Edits to a minibinder against ribonuclease VapC

The target was ribonuclease VapC from Actinomycetes.

Target sequence: MSFFIADTSAIIAAYDRAADLHERAREFLATSVAVVSPLVLDEVDHLLVARFGKDRRTADLVLDDLLTSAEEGAVLVPLVDRDDLRVAQKIIGQYRGLRLDLVDAVTVVLAERYLANDILTLDEKDFRAIRPLIPAHPSFRLLLQGD

Starting binder sequence: SDDEERFARRLYEQAVANWSEAERKVRRRNGGRELDDDDYDEVFEEQLEGFKEAAEYLQKKFGMSAELKNEIIDQFRDGDLDFDDLRRLARRLR

In silico complex, binder last:
């Protein structure tokens, strides 16, 4: 079974027709089930509002589309509880040199929860350096990487 | 106790997610036509494979017995296991 975790950069690219990897990101969202952290939804909302001069129209449309996709089963927006956040905090501390934010660390936690090895991200450097929590997965597969 | 509840919850969540992924995969392969009984058999087999993988991982993670894991997989294969059933088995066989 193949889930992938999508981060903020991937979601923005999937909704920005000018992004270099737009078509690739749309293709993954159309063909597999994306796990999207609620923290990523918050980041997407903030970034789109800021990008468009505090005009909420684009952010509202993207959020509605993602939530409609979740109602249809194409996207999963899981709960993130205190225990998940404690694990994320440990990951941040383990990789201080990467300067991970909480959203990045929660992506690693969700990968373990869904037994997923695949990350959809345009920010490959950090995830290339992080070891997955599942021992059988020595490294993440970065879906937008050309290999 | 708390580990039993977490085991059951995590395993049920995985089963629901596995069904969604399997169904989308089969529908994509069928070009979007309605799924027949053979297609739903394939969806279930894909779900079952993911369920077994999750049960093996979660059994070790939460310290559940191999007997519980095997019984849950057997009952899931028979198609009559919901979240309350998982919780009940985990408490009984832990």
């Amino acid at each position: 079974m193949s889930f992938f975790i999508a981060d903020t950069s991937a979601i923005i690219a999937a909704y920005d027709r000018a992004a270099d990897l737009h078509e690739r990101a749309r293709e993954f969202l159309a063909t597999s089930v994306a796990v999207v952290s609620p923290l990523v939804l918050d980041e997407v909302d903030h970034l789109l509002v800021a990008r468009f001069g505090k005009d909420r129209r684009t952010a509202d449309l993207v959020l509605d589309d993602l939530l409609t996709s979740a109602e249809e089963g194409a996207v999963l927006v899981p709960l993130v509880d205190r225990d998940d956040l404690r694990v994320a905090q440990k990951i941040i501390g383990q990789y201080r040199g990467l300067r991970l934010d909480l959203v990045d660390a929660v992506t690693v936690v969700l990968a373990e929860r869904y037994l997923a090895n695949d990350i959809l991200t345009l920010d490959e450097k950090d995830f290339r350096a992080i070891r997955p929590l599942i021992p059988a997965h020595p490294s993440f597969r970065l879906l937008l990487q050309g290999d | 106790s708390d580990d039993e509840e977490r085991f059951a919850r995590r395993l049920y969540e995985q089963a629901v997610a596995n069904w969604s992924e399997a169904e989308r995969k089969v529908r994509r392969r069928n070009g979007g036509r309605e799924l027949d009984d053979d297609d739903y058999d394939e969806v279930f087999e894909e779900q079952l494979e993911g369920f077994k993988e999750a049960a093996e991982y979660l059994q070790k993670k939460f310290g559940m017995s191999a007997e519980l894991k095997n019984e849950i997989i057997d009952q899931f294969r028979d198609g009559d296991l919901d979240f309350d059933d998982l919780r009940r088995l985990a408490r009984r066989l832990r």

Every structure, and every verdict on whether an edit helped, hurt or preserved binding, was computed rather than measured.

Mutant 1. By the model's reckoning, the variant with R6N, R10W and E21Y was a far weaker binder than the starting design, which remained the parent sequence. All three edits fell in the binder's first helix. There R6 and R10 had formed salt bridges with target D83 and E112, respectively, while E21 had lain against target M1, S2, F3 and V33. The mutant could not be placed reliably on the target. Losing the salt bridges was a plausible cause, but no single edit could be blamed.

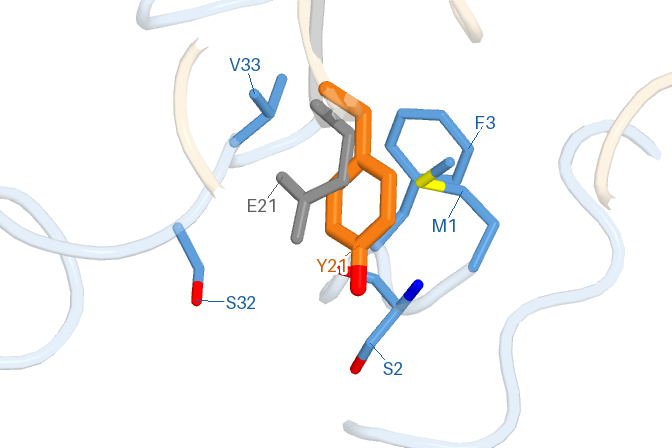
E21Y laid onto the parent's pose, with the old side chain in gray, the new one in orange, and target M1, S2, F3, S32 and V33 in blue. In every panel, a dashed line is a polar contact in that particular model; the description keeps to bonds found in a majority of the models.

Mutant 2. The E21L form of the binder was predicted to grip the target far more tightly, and it became the parent sequence. Leucine gave up glutamate's hydrogen bond to the target's V33 backbone but still nestled against M1, S2, F3 and V33, a largely nonpolar patch that probably suited it better than a carboxylate. Nearby, binder R24 gained contact with target V33 and a hydrogen bond to the S32 backbone. Binder K25 reached target M1, while binder Q14 eased away from target Y114.

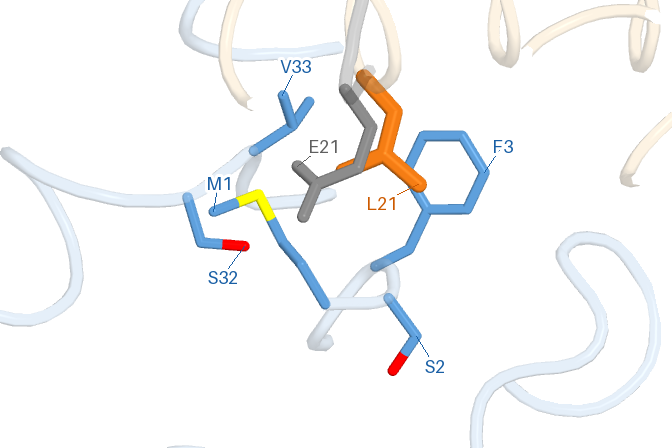
E21L beside target M1, S2, F3, S32 and V33.

Mutant 3. L21W was predicted to weaken binding and was not kept. Tryptophan met the same target residues as leucine and added a hydrogen bond to the S2 backbone. Binder R9 also gained a salt bridge to target D81, and binder R28 a hydrogen bond to the target's T31 backbone, although binder K25 lost target M1. The added contacts did not explain the decline; perhaps the indole was too bulky to sit comfortably.

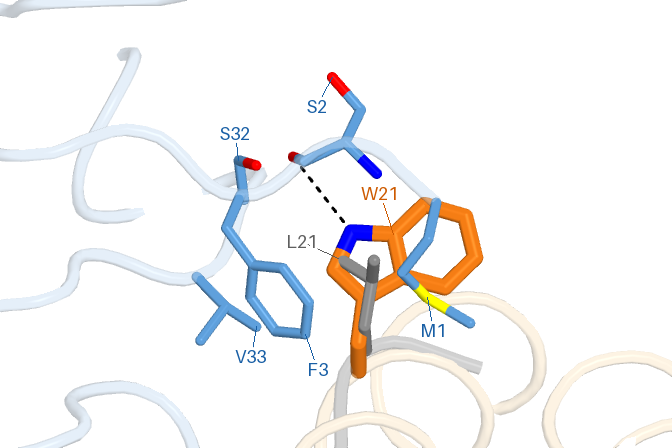
L21W with target M1, S2, F3, S32 and V33.

Mutant 4. For Q14A, L21A and F44R together, the computed outcome was a large loss of engagement, so the parent sequence stood. Alanine at 21 still reached target M1 and F3 but no longer S2 or V33, while binder N18 gained contact with F3. Position 14 lost its faint contacts, and position 44, in the second helix, had no lasting contact before or after. An underfilled patch could have been responsible, as could a fold disturbed by F44R.

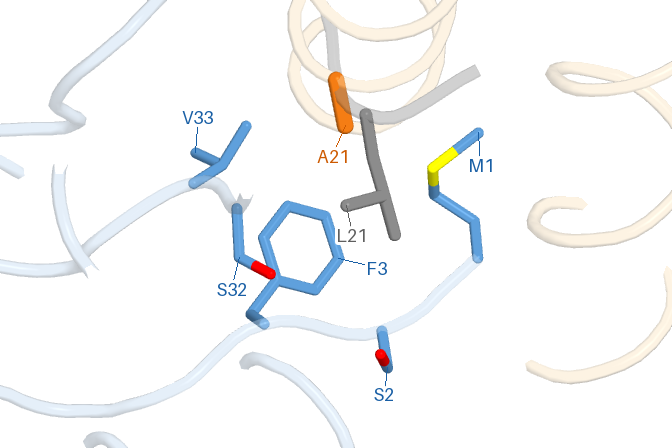
L21A next to target M1, S2, F3, S32 and V33.

Mutant 5. With R6G, R10G and K61Q, the binder's modelled hold loosened greatly, and the edits were dropped. They removed the salt bridges from binder R6 to target D83, and from binder R10 and second-helix K61 to target E112. No dependable bound structure emerged. As in mutant 1, these acidic target residues appeared to need positive partners, though the glycines may also have destabilized the first helix.

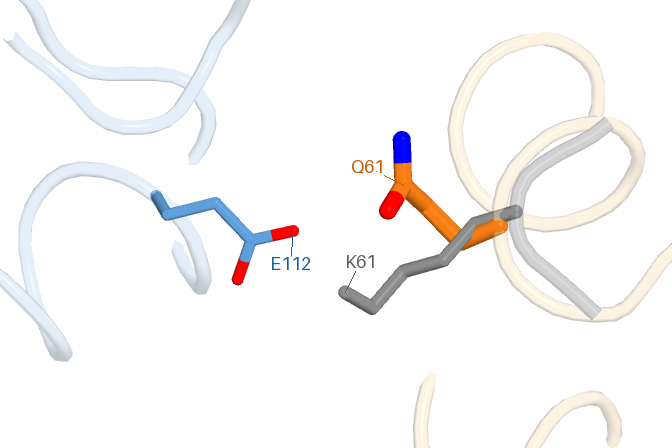
K61Q laid onto the parent's pose, with target E112.

Mutant 6. The variant with R24K and N70D was, by the model's estimate, about as good a binder as the parent sequence, which stayed in place. Binder R24, in the first helix, had hydrogen-bonded to the target backbone at L29, A30 and S32; lysine did so at L29, S32 and A74. Either positive group seemed able to satisfy the backbone carbonyls. Binder S20 lost touch with target G73, and position 70, in the third helix, stayed clear of the interface.

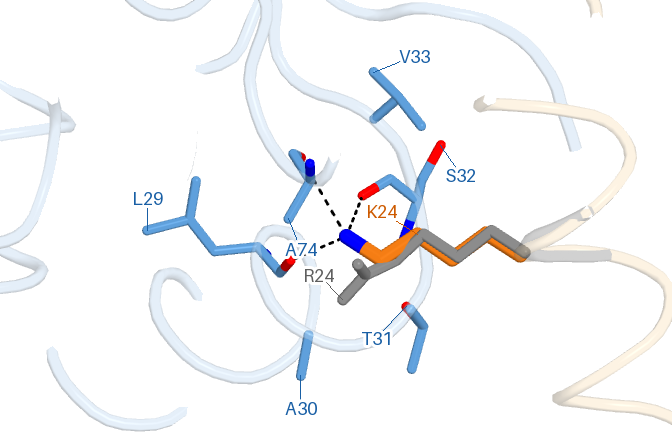
R24K among target L29, A30, T31, S32, V33 and A74.

Mutant 7. The E53K form gripped the target more tightly in the prediction and became the parent sequence. This second-helix position only grazed target L115, as either glutamate or lysine, and the new contact arose elsewhere, between binder N18 and target F3. Reversing the charge may have improved longer-range electrostatics, but the local contacts offered no explanation.

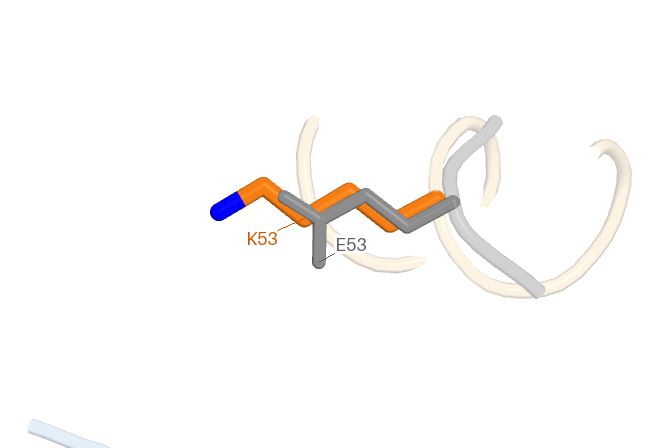
E53K, with no target residue near enough to be drawn.

Mutant 8. N18Y was predicted to weaken binding, and the parent sequence kept its asparagine. Both side chains leaned on target F3 from the first helix. Farther along that helix, binder R10 traded its salt bridge with target E112 for one with target D84, and binder R9 paired with target D81. The cost may have come from this rearrangement more than from the ring's own contact.

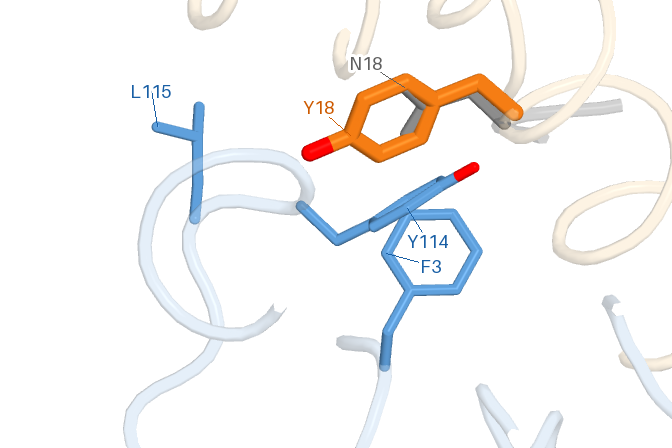
N18Y beside target F3, Y114 and L115.

Mutant 9. The computed outcome of R24K alone was essentially no change in engagement, and the edit was not carried forward. Arginine had donated hydrogen bonds to the target backbone at A30 and S32, whereas lysine reached L29, S32 and A74. Both rested against target S32 and V33. This supported the inference from mutant 6 that the site accepted either long, positively charged donor.

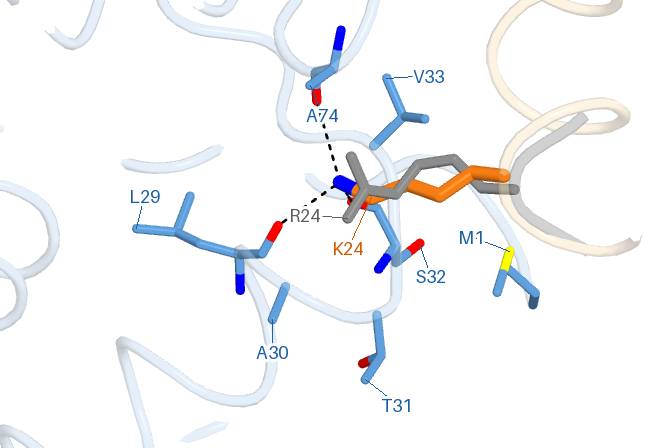
R24K with target M1, L29, A30, T31, S32, V33 and A74.

Mutant 10. With E13R, the predicted hold on the target loosened sharply, and the parent sequence was retained. Binder E13, in the first helix, had made a salt bridge to target R113 and had lain against target Y114, hydrogen-bonding to it. The mutant had no trustworthy placement. Most likely, arginine turned an attraction to target R113 into a repulsion.

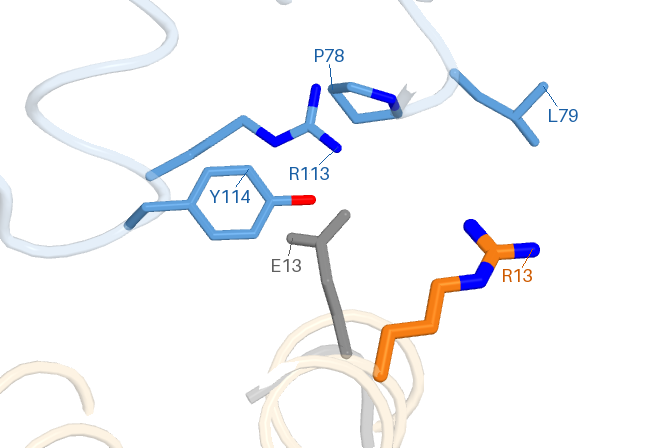
E13R laid onto the parent's pose, with target P78, L79, R113 and Y114.

Mutant 11. The model rated the A17F variant a far weaker binder than the parent sequence, and it was discarded. Binder A17, midway along the first helix, had been tucked against target F3 and Y114. With phenylalanine the binder docked differently, and the ring met target Y15, D16, L48, R51, F52 and T58 instead. The original site apparently had room for a methyl group but not for an aromatic ring.

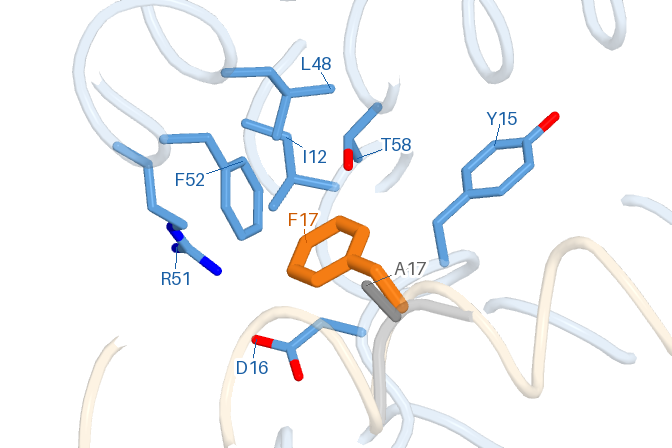
A17F with the parent binder laid onto the mutant's pose, showing target I12, Y15, D16, L48, R51, F52 and T58.

Mutant 12. The form carrying Q14L and A15K was predicted to grip more tightly and became the parent sequence. In the first helix, Q14 had hydrogen-bonded to the backbone of target R113. Leucine instead settled against target Y114 and L115, while binder R10 picked up a hydrogen bond to that R113 backbone. Position 15 made no persistent contact in either form. The new hydrophobic contact was an appealing explanation, but neither edit was tested alone.

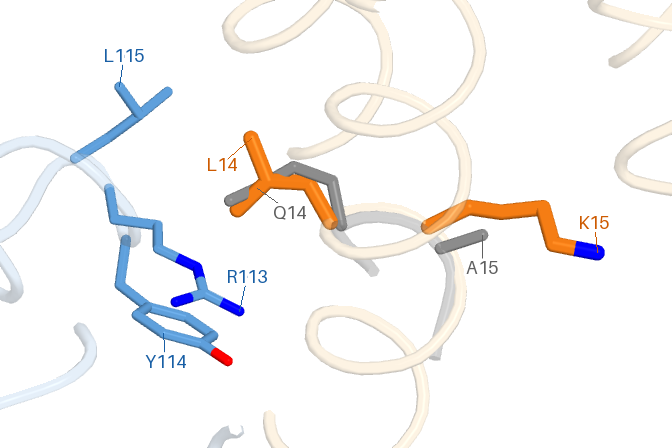
Q14L and A15K, with target R113, Y114 and L115.

Mutant 13. E13K was predicted to weaken binding greatly and was not kept. The salt bridge to target R113 disappeared, and lysine found no stable partner. Binder R10 also lost its hydrogen bond to the R113 backbone, although binder R24 gained one to the backbone of target L29. Both positive replacements at 13 had now fared badly, suggesting that the negative charge mattered.

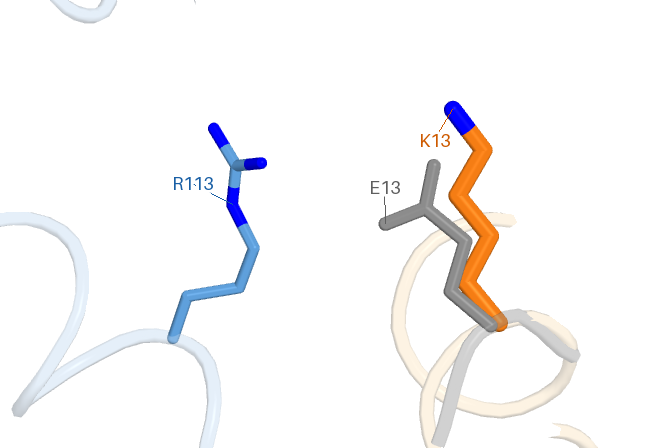
E13K near target R113.

Mutant 14. For L21F, the modelled outcome was a loss of engagement, so leucine stayed. Phenylalanine touched the same target residues, M1, S2, F3 and V33, while neighboring binder R24 lost contact with target S32. Taken with the tryptophan result, this suggested that being hydrophobic was not enough, and that a branched aliphatic side chain fitted better than a broad, flat ring.

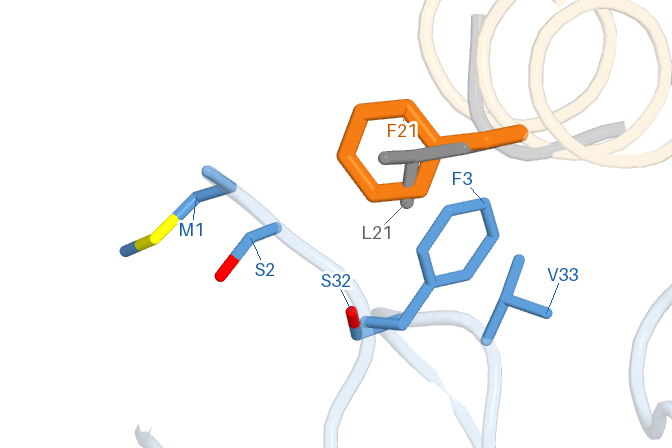
L21F beside target M1, S2, F3, S32 and V33.

Mutant 15. With N18Y, R24K and E46L, the computed hold tightened, and all three entered the parent sequence. Tyrosine lay against target F3, which asparagine had only brushed in this background. Lysine hydrogen-bonded to the target backbone at L29, S32 and A74, replacing arginine's bond to A30. In the second helix, L46 reached target M1 where glutamate had made no lasting contact, and binder A22 also met M1. In an earlier parent, N18Y alone had hurt and R24K had been neutral, so the gain could have reflected E46L, the combination or the changed background.

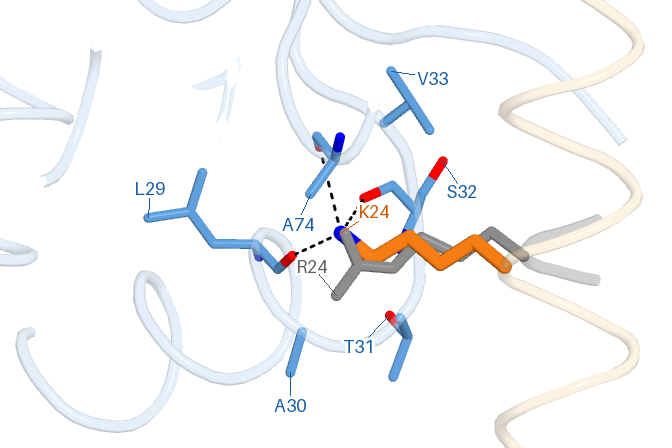
R24K alongside target L29, A30, T31, S32, V33 and A74.

Mutant 16. By the model's reckoning, the L21E variant was a far weaker binder than the parent sequence, and it was dropped. The restored glutamate still touched target F3 and V33 and hydrogen-bonded to S32 and the V33 backbone, but it lost M1 and S2. This mirrored mutant 2: the hydrogen bonds probably could not repay the cost of stripping water from a charge in nonpolar surroundings.

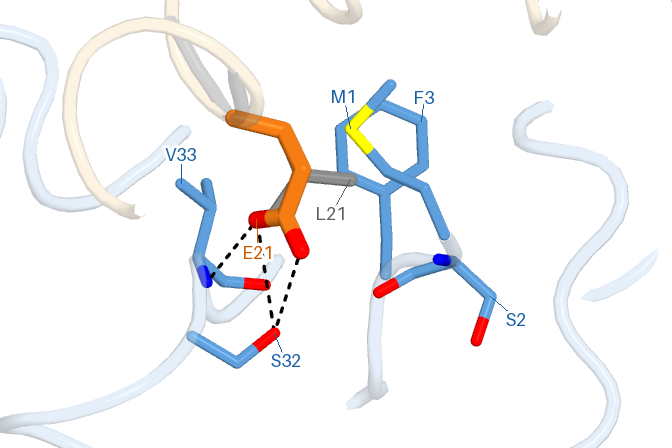
L21E with target M1, S2, F3, S32 and V33.

Mutant 17. The Y18V form was predicted to grip less tightly, so tyrosine remained. Valine still touched target F3, but binder L46 lost target M1. Binder R10 lost its hydrogen bond to the target's R113 backbone and sat close to that residue's positive charge. In this background tyrosine may have helped seat the surrounding contacts, and valine's poor fit to helices could also have contributed.

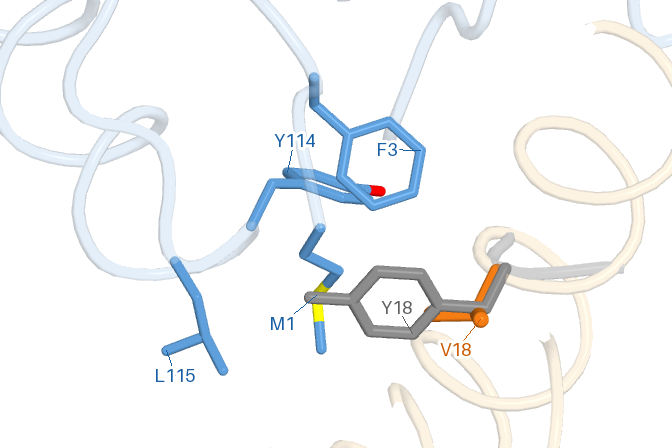
Y18V near target M1, F3, Y114 and L115.

The best design overall was mutant 15, which carried Q14L, A15K, N18Y, E21L, R24K, E46L and E53K. It was predicted to bind far better than the starting design, and its interface was modelled with confidence.

Final binder sequence: SDDEERFARRLYELKVAYWSLAEKKVRRRNGGRELDDDDYDEVFELQLEGFKKAAEYLQKKFGMSAELKNEIIDQFRDGDLDFDDLRRLARRLR

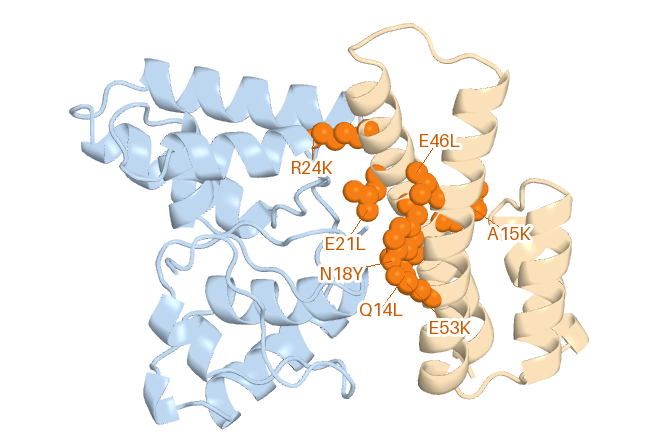
The whole final complex, with the target in pale blue, the binder in pale orange, and side chains that differ from the start as orange spheres.

Against this target, the predictions favored an interface carried mainly by the binder's first helix. The clearest preference was for leucine at 21, against target M1, F3 and V33, with a small alanine at 17 against target F3 and Y114. Binder L14 on target Y114 and L115, binder Y18 on target F3, and binder L46 on target M1 extended this nonpolar surface. Each arrived with other edits, however, and the value of Y18 appeared to depend on its surroundings.

Around that surface, the predictions favored complementary charges: glutamate at binder 13 facing target R113 and, on the evidence of combined edits only, basic residues at binder 6, 10 and 61 facing target D83 and E112. Either arginine or lysine at binder 24 served the target backbone around S32. Binder Y57 also contacted target E112, L115 and I134, but was never varied. The predictions argued against glutamate or an aromatic ring at 21, a bulky residue at 17, valine in place of Y18, a positive charge at 13, and stripping away the basic residues that faced the target's acids.